Mutating a nanobody against a Campylobacterales nucleotidyltransferase

The nanobody covered a largely helical face of a nucleotidyltransferase from Campylobacterales. This surface combined an exposed tryptophan and several isoleucines with a rim of polar and charged residues on nearby strands and loops.

Target sequence: MNNQILEKLKQLKPRIKNEGFELIGVFGSFARNEEKPTSDIDILYQIKDTKEYLKKYSGWNSITHIIEIKELLKKELNRNIDFVDKSSLDSIASKYIKKDLIYV

Starting nanobody: QVQLQESGGGLVQAGGSLRLSCAASGSTGSVHFMGWYRQAPGKLRELVAAIHIFGGTKYADSVKGRFTISRDNAKNTVYLQMNSLKAEDTAVYYCNAFSLYGGVFNEYWGQGTQVTVSS

Co-folded model of the target and the binder:
């Protein structure tokens, strides 16, 4: 995986955590060194306290907020982003992602 | 568990119109957001228009006044009416949806439909 992308993600991690999203790591083609020039960056995140998050960002606001975070990541990395909630994964997907995961 | 199917793309002359459709199927009860992104060759994917289940909308500045998003909640289908099309609107258009259930975000994408605007 390109160390510049990993270093940028590490730099962004505290800012994104202040917004309620904890970056966990990178997976997929970037983590396997199989990325093409058009490849998306697959980023795994979690929300530590979902109930508290949804009190602050409810309905449309929560969706607008996650879109803004994805746009920030896209701009900073100059790549399309797949921004995946750890809690959305079934057990099979989770096993495959953990195999390749590079932690931020 | 949510599938998105786009239709309505194609070739159109500048100044013309197209209407895109995206039908959602599967476990759609928690889909709060549907919208359209587009990606032109050599560019990053950008939000075009989005609609919330209660009718709130958002548009990219480049399409305001020309494009209209609407939603048929009974059919779980969103539409993008594209008028006064320009060459710069040429792109693959992707349907996008967010499901929020139990505080967990799930994001879904369609396969994309090509829109080509010729001069």
């Amino acid at each position: 995986m390109n160390n510049q992308i990993l270093e940028k993600l590490k730099q962004l991690k505290p800012r994104i955590k202040n917004e309620g999203f904890e970056l966990i790591g990178v997976f997929g083609s970037f983590a396997r060194n199989e990325e093409k020039p058009t490849s998306d960056i697959d980023i795994l995140y979690q929300i530590k306290d979902t109930k508290e998050y949804l009190k602050k960002y409810s309905g449309w606001n929560s969706i607008t907020h996650i879109i803004e975070i994805k746009e920030l990541l896209k701009k900073e990395l100059n790549r399309n982003i797949d921004f995946v909630d750890k809690s959305s994964l079934d057990s099979i997907a989770s096993k495959y992602i953990k195999k390749d995961l590079i932690y931020v | 568990q949510v599938q998105l199917q786009e239709s309505g793309g194609g070739l159109v002359q500048a100044g013309g119109s197209l209407r895109l459709s995206c039908a959602a199927s599967g476990s759609t009860g928690s889909v709060h957001f549907m919208g359209w992104y587009r990606q032109a060759p050599g560019k990053l994917r950008e939000l075009v228009a989005a609609i919330h289940i209660f009718g709130g909308t958002k548009y990219a500045d480049s399409v305001k006044g020309r494009f209209t998003i609407s939603r048929d909640n009974a059919k779980n289908t969103v539409y993008l009416q594209m008028n006064s099309l320009k060459a710069e609107d040429t792109a693959v258009y992707y349907c996008n949806a967010f499901s929020l259930y139990g505080g967990v975000f799930n994001e879904y994408w369609g396969q994309g439909t090509q829109v080509t605007v010729s001069s």

Positions were numbered sequentially along each chain, without an antibody numbering scheme. All structures and outcomes were computed, and none was confirmed by experiment.

At the start, the binder's H32, F33 (both CDR1) and H52 (CDR2) lay over the target's W60, I63 and I67. In CDR3, F98 and F105 met a hydrophobic patch around the target's I66, and E107 formed a salt bridge with its K70. The framework's Q39, L44 and R45 engaged the target's D40, K74 and the loop from N78 to N80. Each trial was compared with the parent sequence, meaning the best design up to that point.

Trial 1 changed N to R at position 106 in CDR3, and predicted binding was improved. The asparagine had only grazed the target's S88, whereas the arginine rested against it, probably thanks to its longer reach. This variant became the parent sequence.

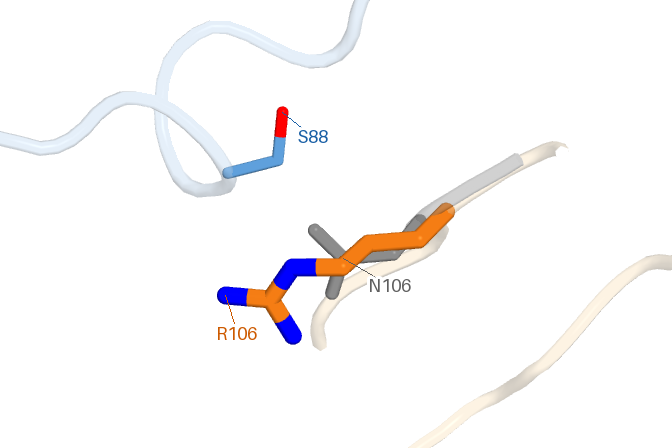
N to R at position 106 beside the target's S88, with the old side chain gray, the new one orange and target residues blue. Each close-up shows one of several predicted models, with close polar atoms joined by dashes; the text follows the consensus of the predictions, so the two can differ.

Trial 2 made four CDR3 mutations: F to Y at position 98, F to Y at 105, R to N at 106 and E to S at 107. The variant was much less likely to bind, by the model, and was discarded. It had no reliable placement, so its contacts could not be read. The mutations brought hydroxyls toward the target's isoleucines and removed the charge that paired with its K70, but their effects could not be separated.

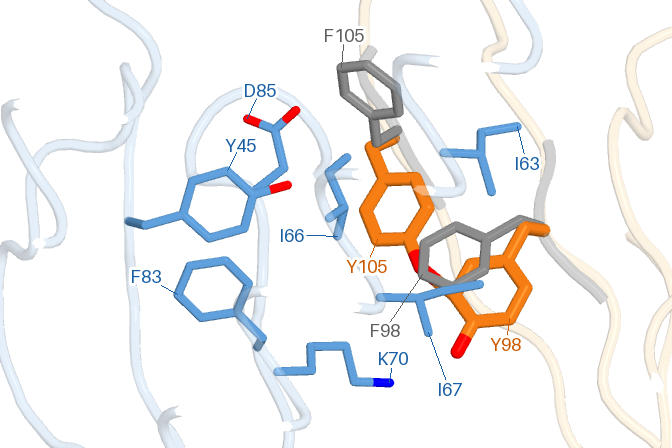
F to Y at positions 98 and 105, laid onto the parent's pose near the target's Y45, I63, I66 and K70.

Trial 3 changed F to Y at position 105 alone, which was predicted to be harmful. Like the phenylalanine, the tyrosine packed against the target's I47, S62, I63 and I66 and made a backbone hydrogen bond to D85. It even added a hydrogen bond to S62. That bond may not have repaid the cost of taking a hydroxyl out of water into a mostly nonpolar pocket. The parent sequence stood.

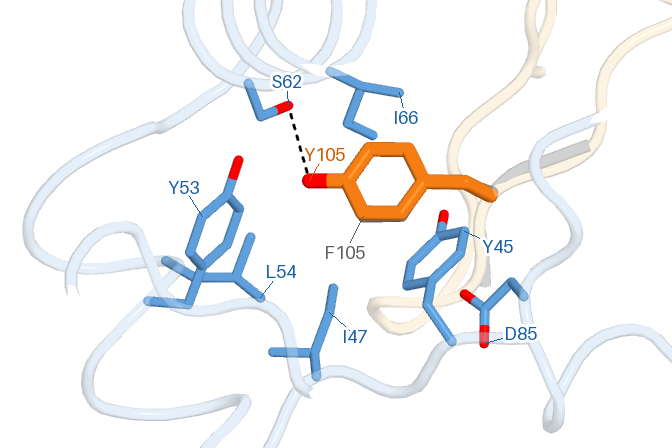
F to Y at position 105 among the target's I47, S62, I66 and D85.

Trial 4 changed H to D at position 52 in CDR2, and predicted binding was greatly reduced. The histidine had lain against the target's W60, while the variant found no dependable pose and was dropped. A short, charged carboxylate was probably a poor substitute for a ring beside the tryptophan.

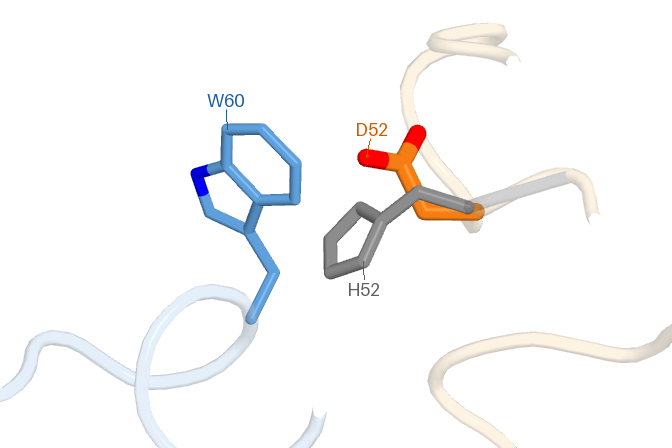
H to D at position 52, laid onto the parent's pose beside the target's W60.

Trial 5 changed H to Y at position 52. This variant was less likely to bind, by the model, and was not kept. The tyrosine made a hydrogen bond to the target's T64 but gave up the packing on W60. A ring alone was therefore not enough, and the histidine's smaller size may have mattered.

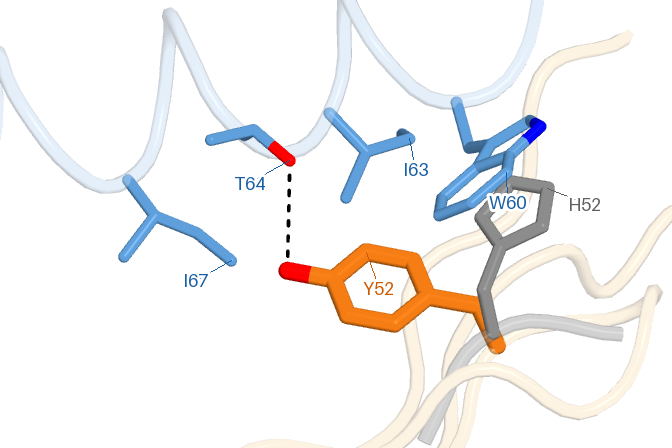
H to Y at position 52 near the target's W60 and T64.

Trial 6 combined L to I at position 100, G to S at 103, F to Q at 105 and R to H at 106, all in CDR3. The set was predicted to be very harmful and was rejected. No trustworthy complex emerged. The binder's L100 and G103 had only brushed the target, so putting a polar amide in the pocket that held F105 was a plausible cause, though an unproven one.

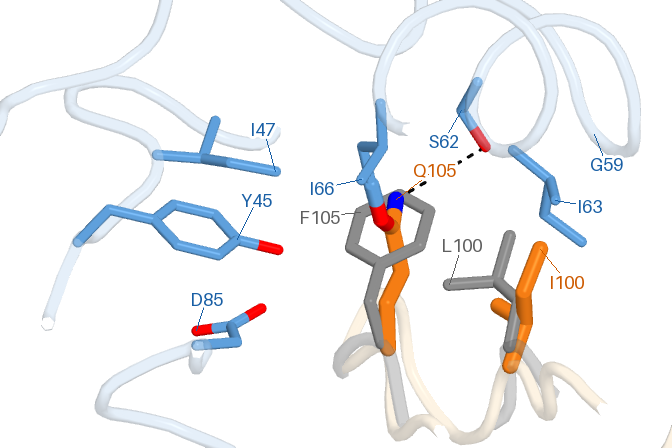
L to I at position 100 and F to Q at 105 near the target's I47, S62, I63 and I66.

Trial 7 changed F to Y at position 98, G to Q at 103, V to L at 104 and R to Y at 106. Predicted binding was sharply reduced, and the parent sequence remained. The binder's Y98 kept its isoleucine contacts and added a hydrogen bond to the target's K70, Q103 settled against the target's T50 and L54, and Y106 still met S88. However, L104 lost contact with S88, and F105 lost its backbone bond to the target's D85. A shift in the loop may have outweighed the new contacts.

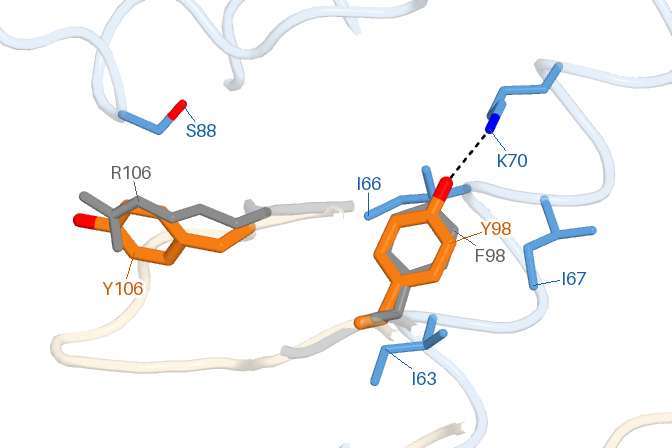
F to Y at position 98 and R to Y at 106, with the target's I63, I66, K70 and S88.

Trial 8 changed F to W at position 105, leaving the binder far less likely to bind, by the model. The variant could not be placed with confidence and was set aside. Tryptophan is also aromatic, but its double ring was probably too large for the space among the target's I47, S62, I63 and I66.

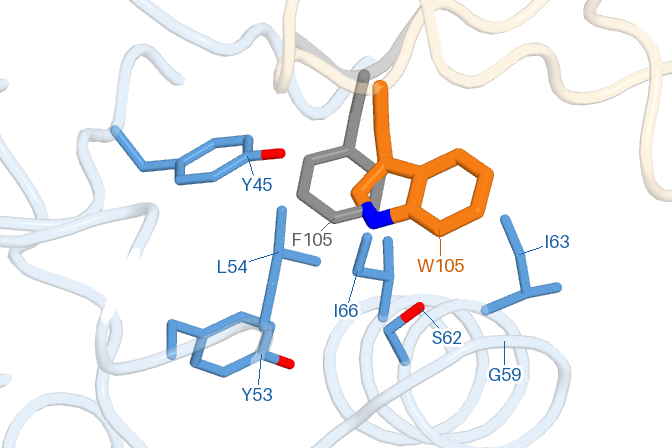
F to W at position 105 among the target's Y53, S62, I63 and I66.

Trial 9 paired L to Y at position 100 with E to I at 107. The pair was predicted to be strongly harmful and was not retained. With no credible pose, the cause stayed uncertain. Isoleucine could not replace the salt bridge to the target's K70, although it did remove a negative charge near the target's D82. Tyrosine meanwhile added bulk where leucine had skimmed the target's L54, G59 and S62.

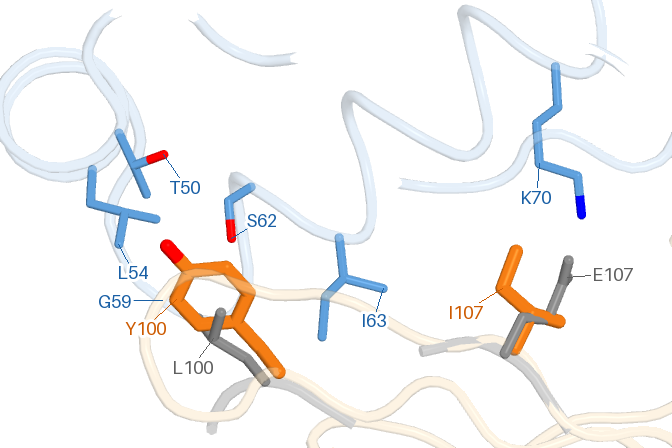
L to Y at position 100 and E to I at 107, laid onto the parent's pose near the target's L54, S62 and K70.

Trial 10 changed H to E at position 52 and F to Q at 105, and predicted binding was heavily reduced. This variant also lacked a convincing pose and was discarded. Two rings that had packed on the target, one on W60 and one in the pocket by I66, became flexible polar chains. Either loss might have been enough.

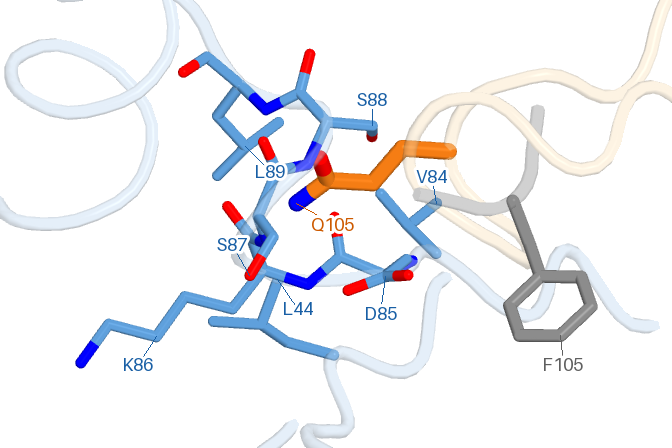
F to Q at position 105, laid onto the parent's pose near the target's D85, S87 and S88.

Trial 11 changed F to P at position 33 in CDR1, along with F to M at 98, G to N at 103 and R to N at 106. The result was much less likely to bind, by the model, and was dropped. Its position on the target was unresolved. Both phenylalanines had covered the target's I63 and I67, and proline could also have distorted the backbone, but no single mutation could be blamed.

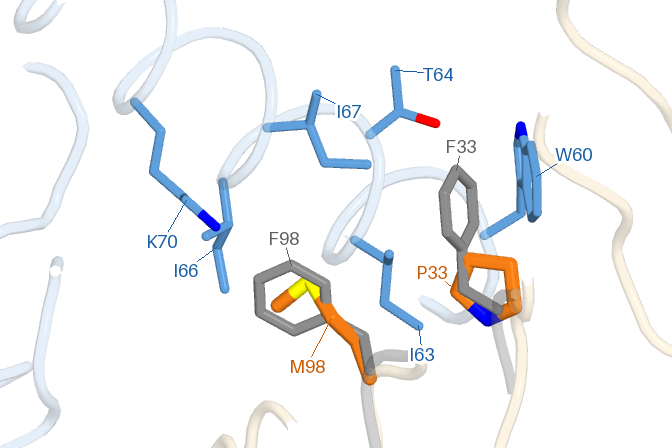
F to P at position 33 and F to M at 98 near the target's W60, I63, I66 and I67.

Trial 12 changed F to V at position 33, F to L at 98, G to N at 103 and E to D at 107. Together they were predicted to be harmful, so the parent sequence stayed. The binder's D107 preserved the salt bridge to the target's K70, N103 met T50 and L54, and R45 and V104 gained contacts with I81 and D85, respectively. Yet V33 traded the target's I67 for W60, and L98 reached only I63. The smaller side chains no longer covered I66 and I67, which may explain the decline.

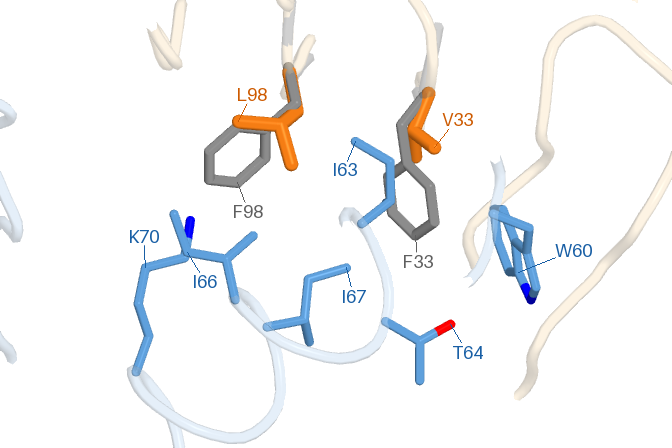
F to V at position 33 and F to L at 98 near the target's W60, I63, I66 and I67.

Trial 13 changed V to T at position 31 in CDR1, G to N at 56 in CDR2, and L to F at 100 and Y to S at 101 in CDR3. Predicted binding was improved. Where leucine had made only glancing contact, F100 packed against the target's I47, Y53, L54 and S62. The binder's N56 and K58 both came to rest on the target's W60, and F105 reached the target's F21, while H32 left I63. Positions 31 and 101 had no lasting contact before or after. Fuller coverage of nonpolar surface was a likely explanation, and all four mutations entered the parent sequence.

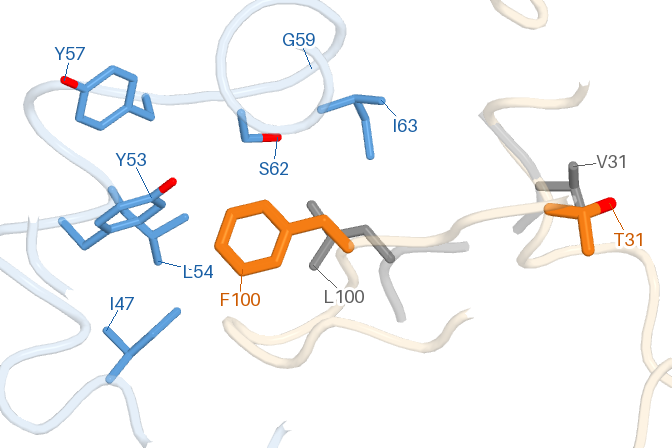
L to F at position 100 and V to T at 31, with the target's I47, Y53, L54 and S62.

Trial 14 changed T to S at position 28 in CDR1 and V to G at 104 in CDR3. The variant was more likely to bind, by the model, and became the parent sequence. Position 28 stayed clear of the target, and glycine only grazed the target's S87 and S88, where valine had packed. The binder's F98 regained the target's I67, but F100 lost Y53 and S62, and F105 lost F21. These contacts did not explain the gain, though glycine may have let the loop relax.

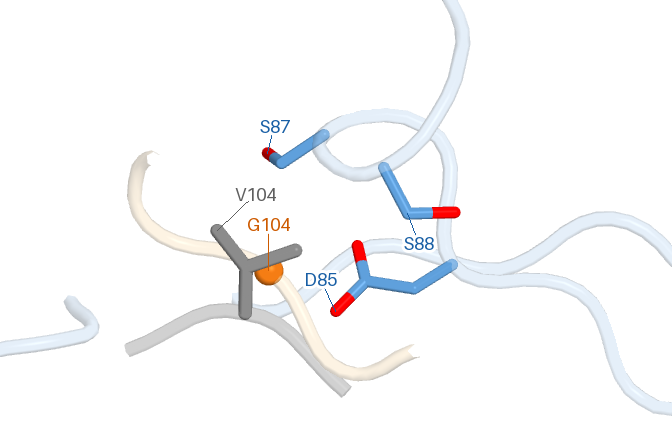
V to G at position 104 beside the target's D85, S87 and S88.

Trial 15 changed G to D at position 102 and F to Y at 105, a combination that was predicted to be harmful. Like the glycine, the aspartate hardly reached the target's S87. The tyrosine exchanged packing on the target's S62 for a hydrogen bond to it and added a backbone bond to S88. As in trial 3, extra hydrogen bonding brought no net benefit, and the variant was not kept.

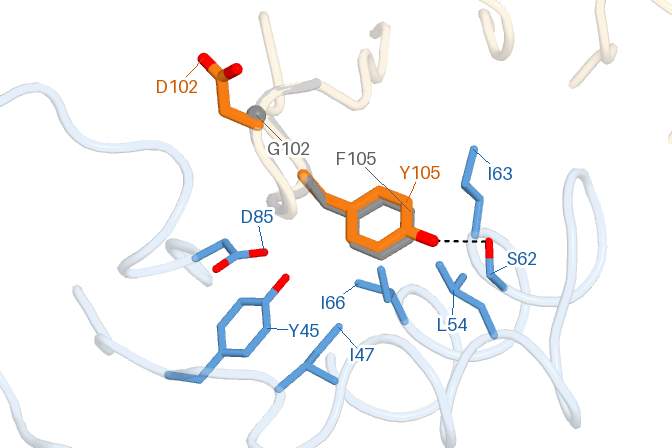
G to D at position 102 and F to Y at 105, with the target's I47, S62, I66 and D85.

Trial 16 changed K to L at position 58 in CDR2 and F to Y at 105. Predicted binding was reduced, and the parent sequence stood. Leucine lay on the target's W60 as lysine had, and Y105 repeated its contacts from trial 15. Since the tyrosine had been unfavorable alone, it was the likelier cause, leaving the leucine's effect unknown.

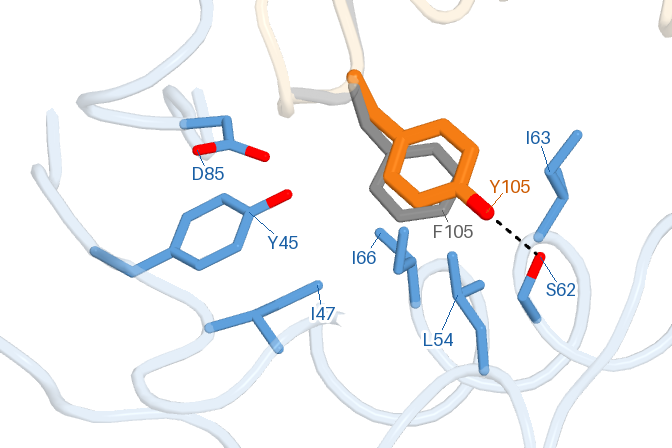
F to Y at position 105 among the target's I47, S62, I63 and I66.

Trial 17 changed G to I at position 29 in CDR1, H to D at 52, K to L at 58 and F to V at 105. The variant was far less likely to bind, by the model, and was rejected. Position 29 remained off the interface, and D52 and L58 both touched the target's W60. V105 made backbone bonds to the target's D85 and S88 but no longer filled the pocket. The binder's F100 picked up the target's I47, Y53 and I66, apparently without compensating, while N56 lost W60 and F98 lost I67.

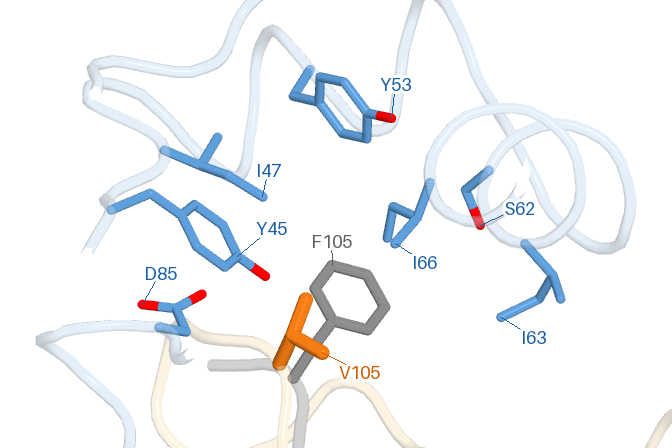
F to V at position 105 near the target's I47, I63, I66 and D85.

Trial 18 changed H to D at position 52 and G to D at 102. The pair was predicted to be harmful and was not adopted. D52 still lay against the target's W60, and D102 only skimmed its S87, so the contacts offered little explanation. A carboxylate beside the tryptophan may again have been costly, although the predicted penalty was smaller than in trial 4, which had a different parent sequence.

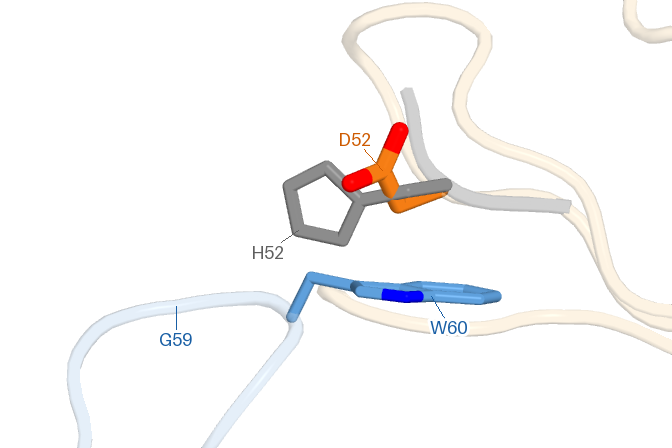
H to D at position 52 beside the target's G59 and W60.

The best design overall came from trial 14, with predicted binding greatly improved over the start and a confidently modelled interface. It carried the mutations of trials 1, 13 and 14, giving the binder S28, T31, N56, F100, S101, G104 and R106.

Final nanobody: QVQLQESGGGLVQAGGSLRLSCAASGSSGSTHFMGWYRQAPGKLRELVAAIHIFGNTKYADSVKGRFTISRDNAKNTVYLQMNSLKAEDTAVYYCNAFSFSGGGFREYWGQGTQVTVSS

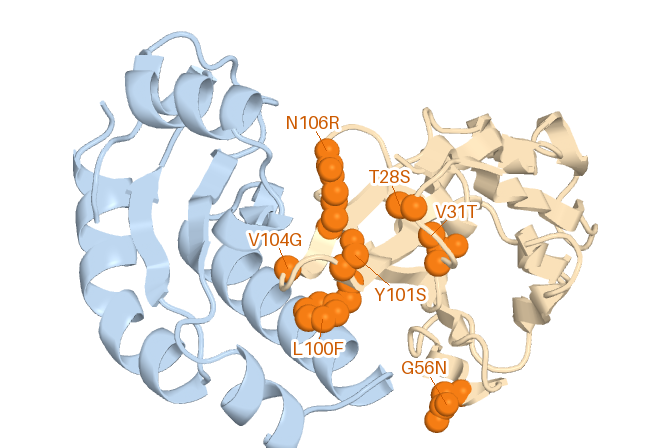
The final complex, with the target pale blue, the binder pale orange and side chains that differ from the start as orange spheres.

For this target, the predictions favored a binder that covered the helical face with well-fitted rings. Position 105 called for phenylalanine in the pocket formed by the target's I47, S62, I63 and I66, with its backbone bonded to D85. Position 52 called for histidine against the target's W60, joined there by N56 and K58. The best design also spread F33 and F98 over the target's isoleucines and set F100 on its T50 and L54, although these positions were only varied together with others.

Around this core, the favored design kept an acidic residue at position 107 for the target's K70, along with the framework contacts of Q39, L44 and R45, which were never mutated. Arginine was preferred to asparagine at position 106, though it was not among the final design's main contacts. The predictions argued against larger, smaller or more polar side chains at position 105, against acids or tyrosine at 52, and against trading snug nonpolar packing for an extra hydrogen bond.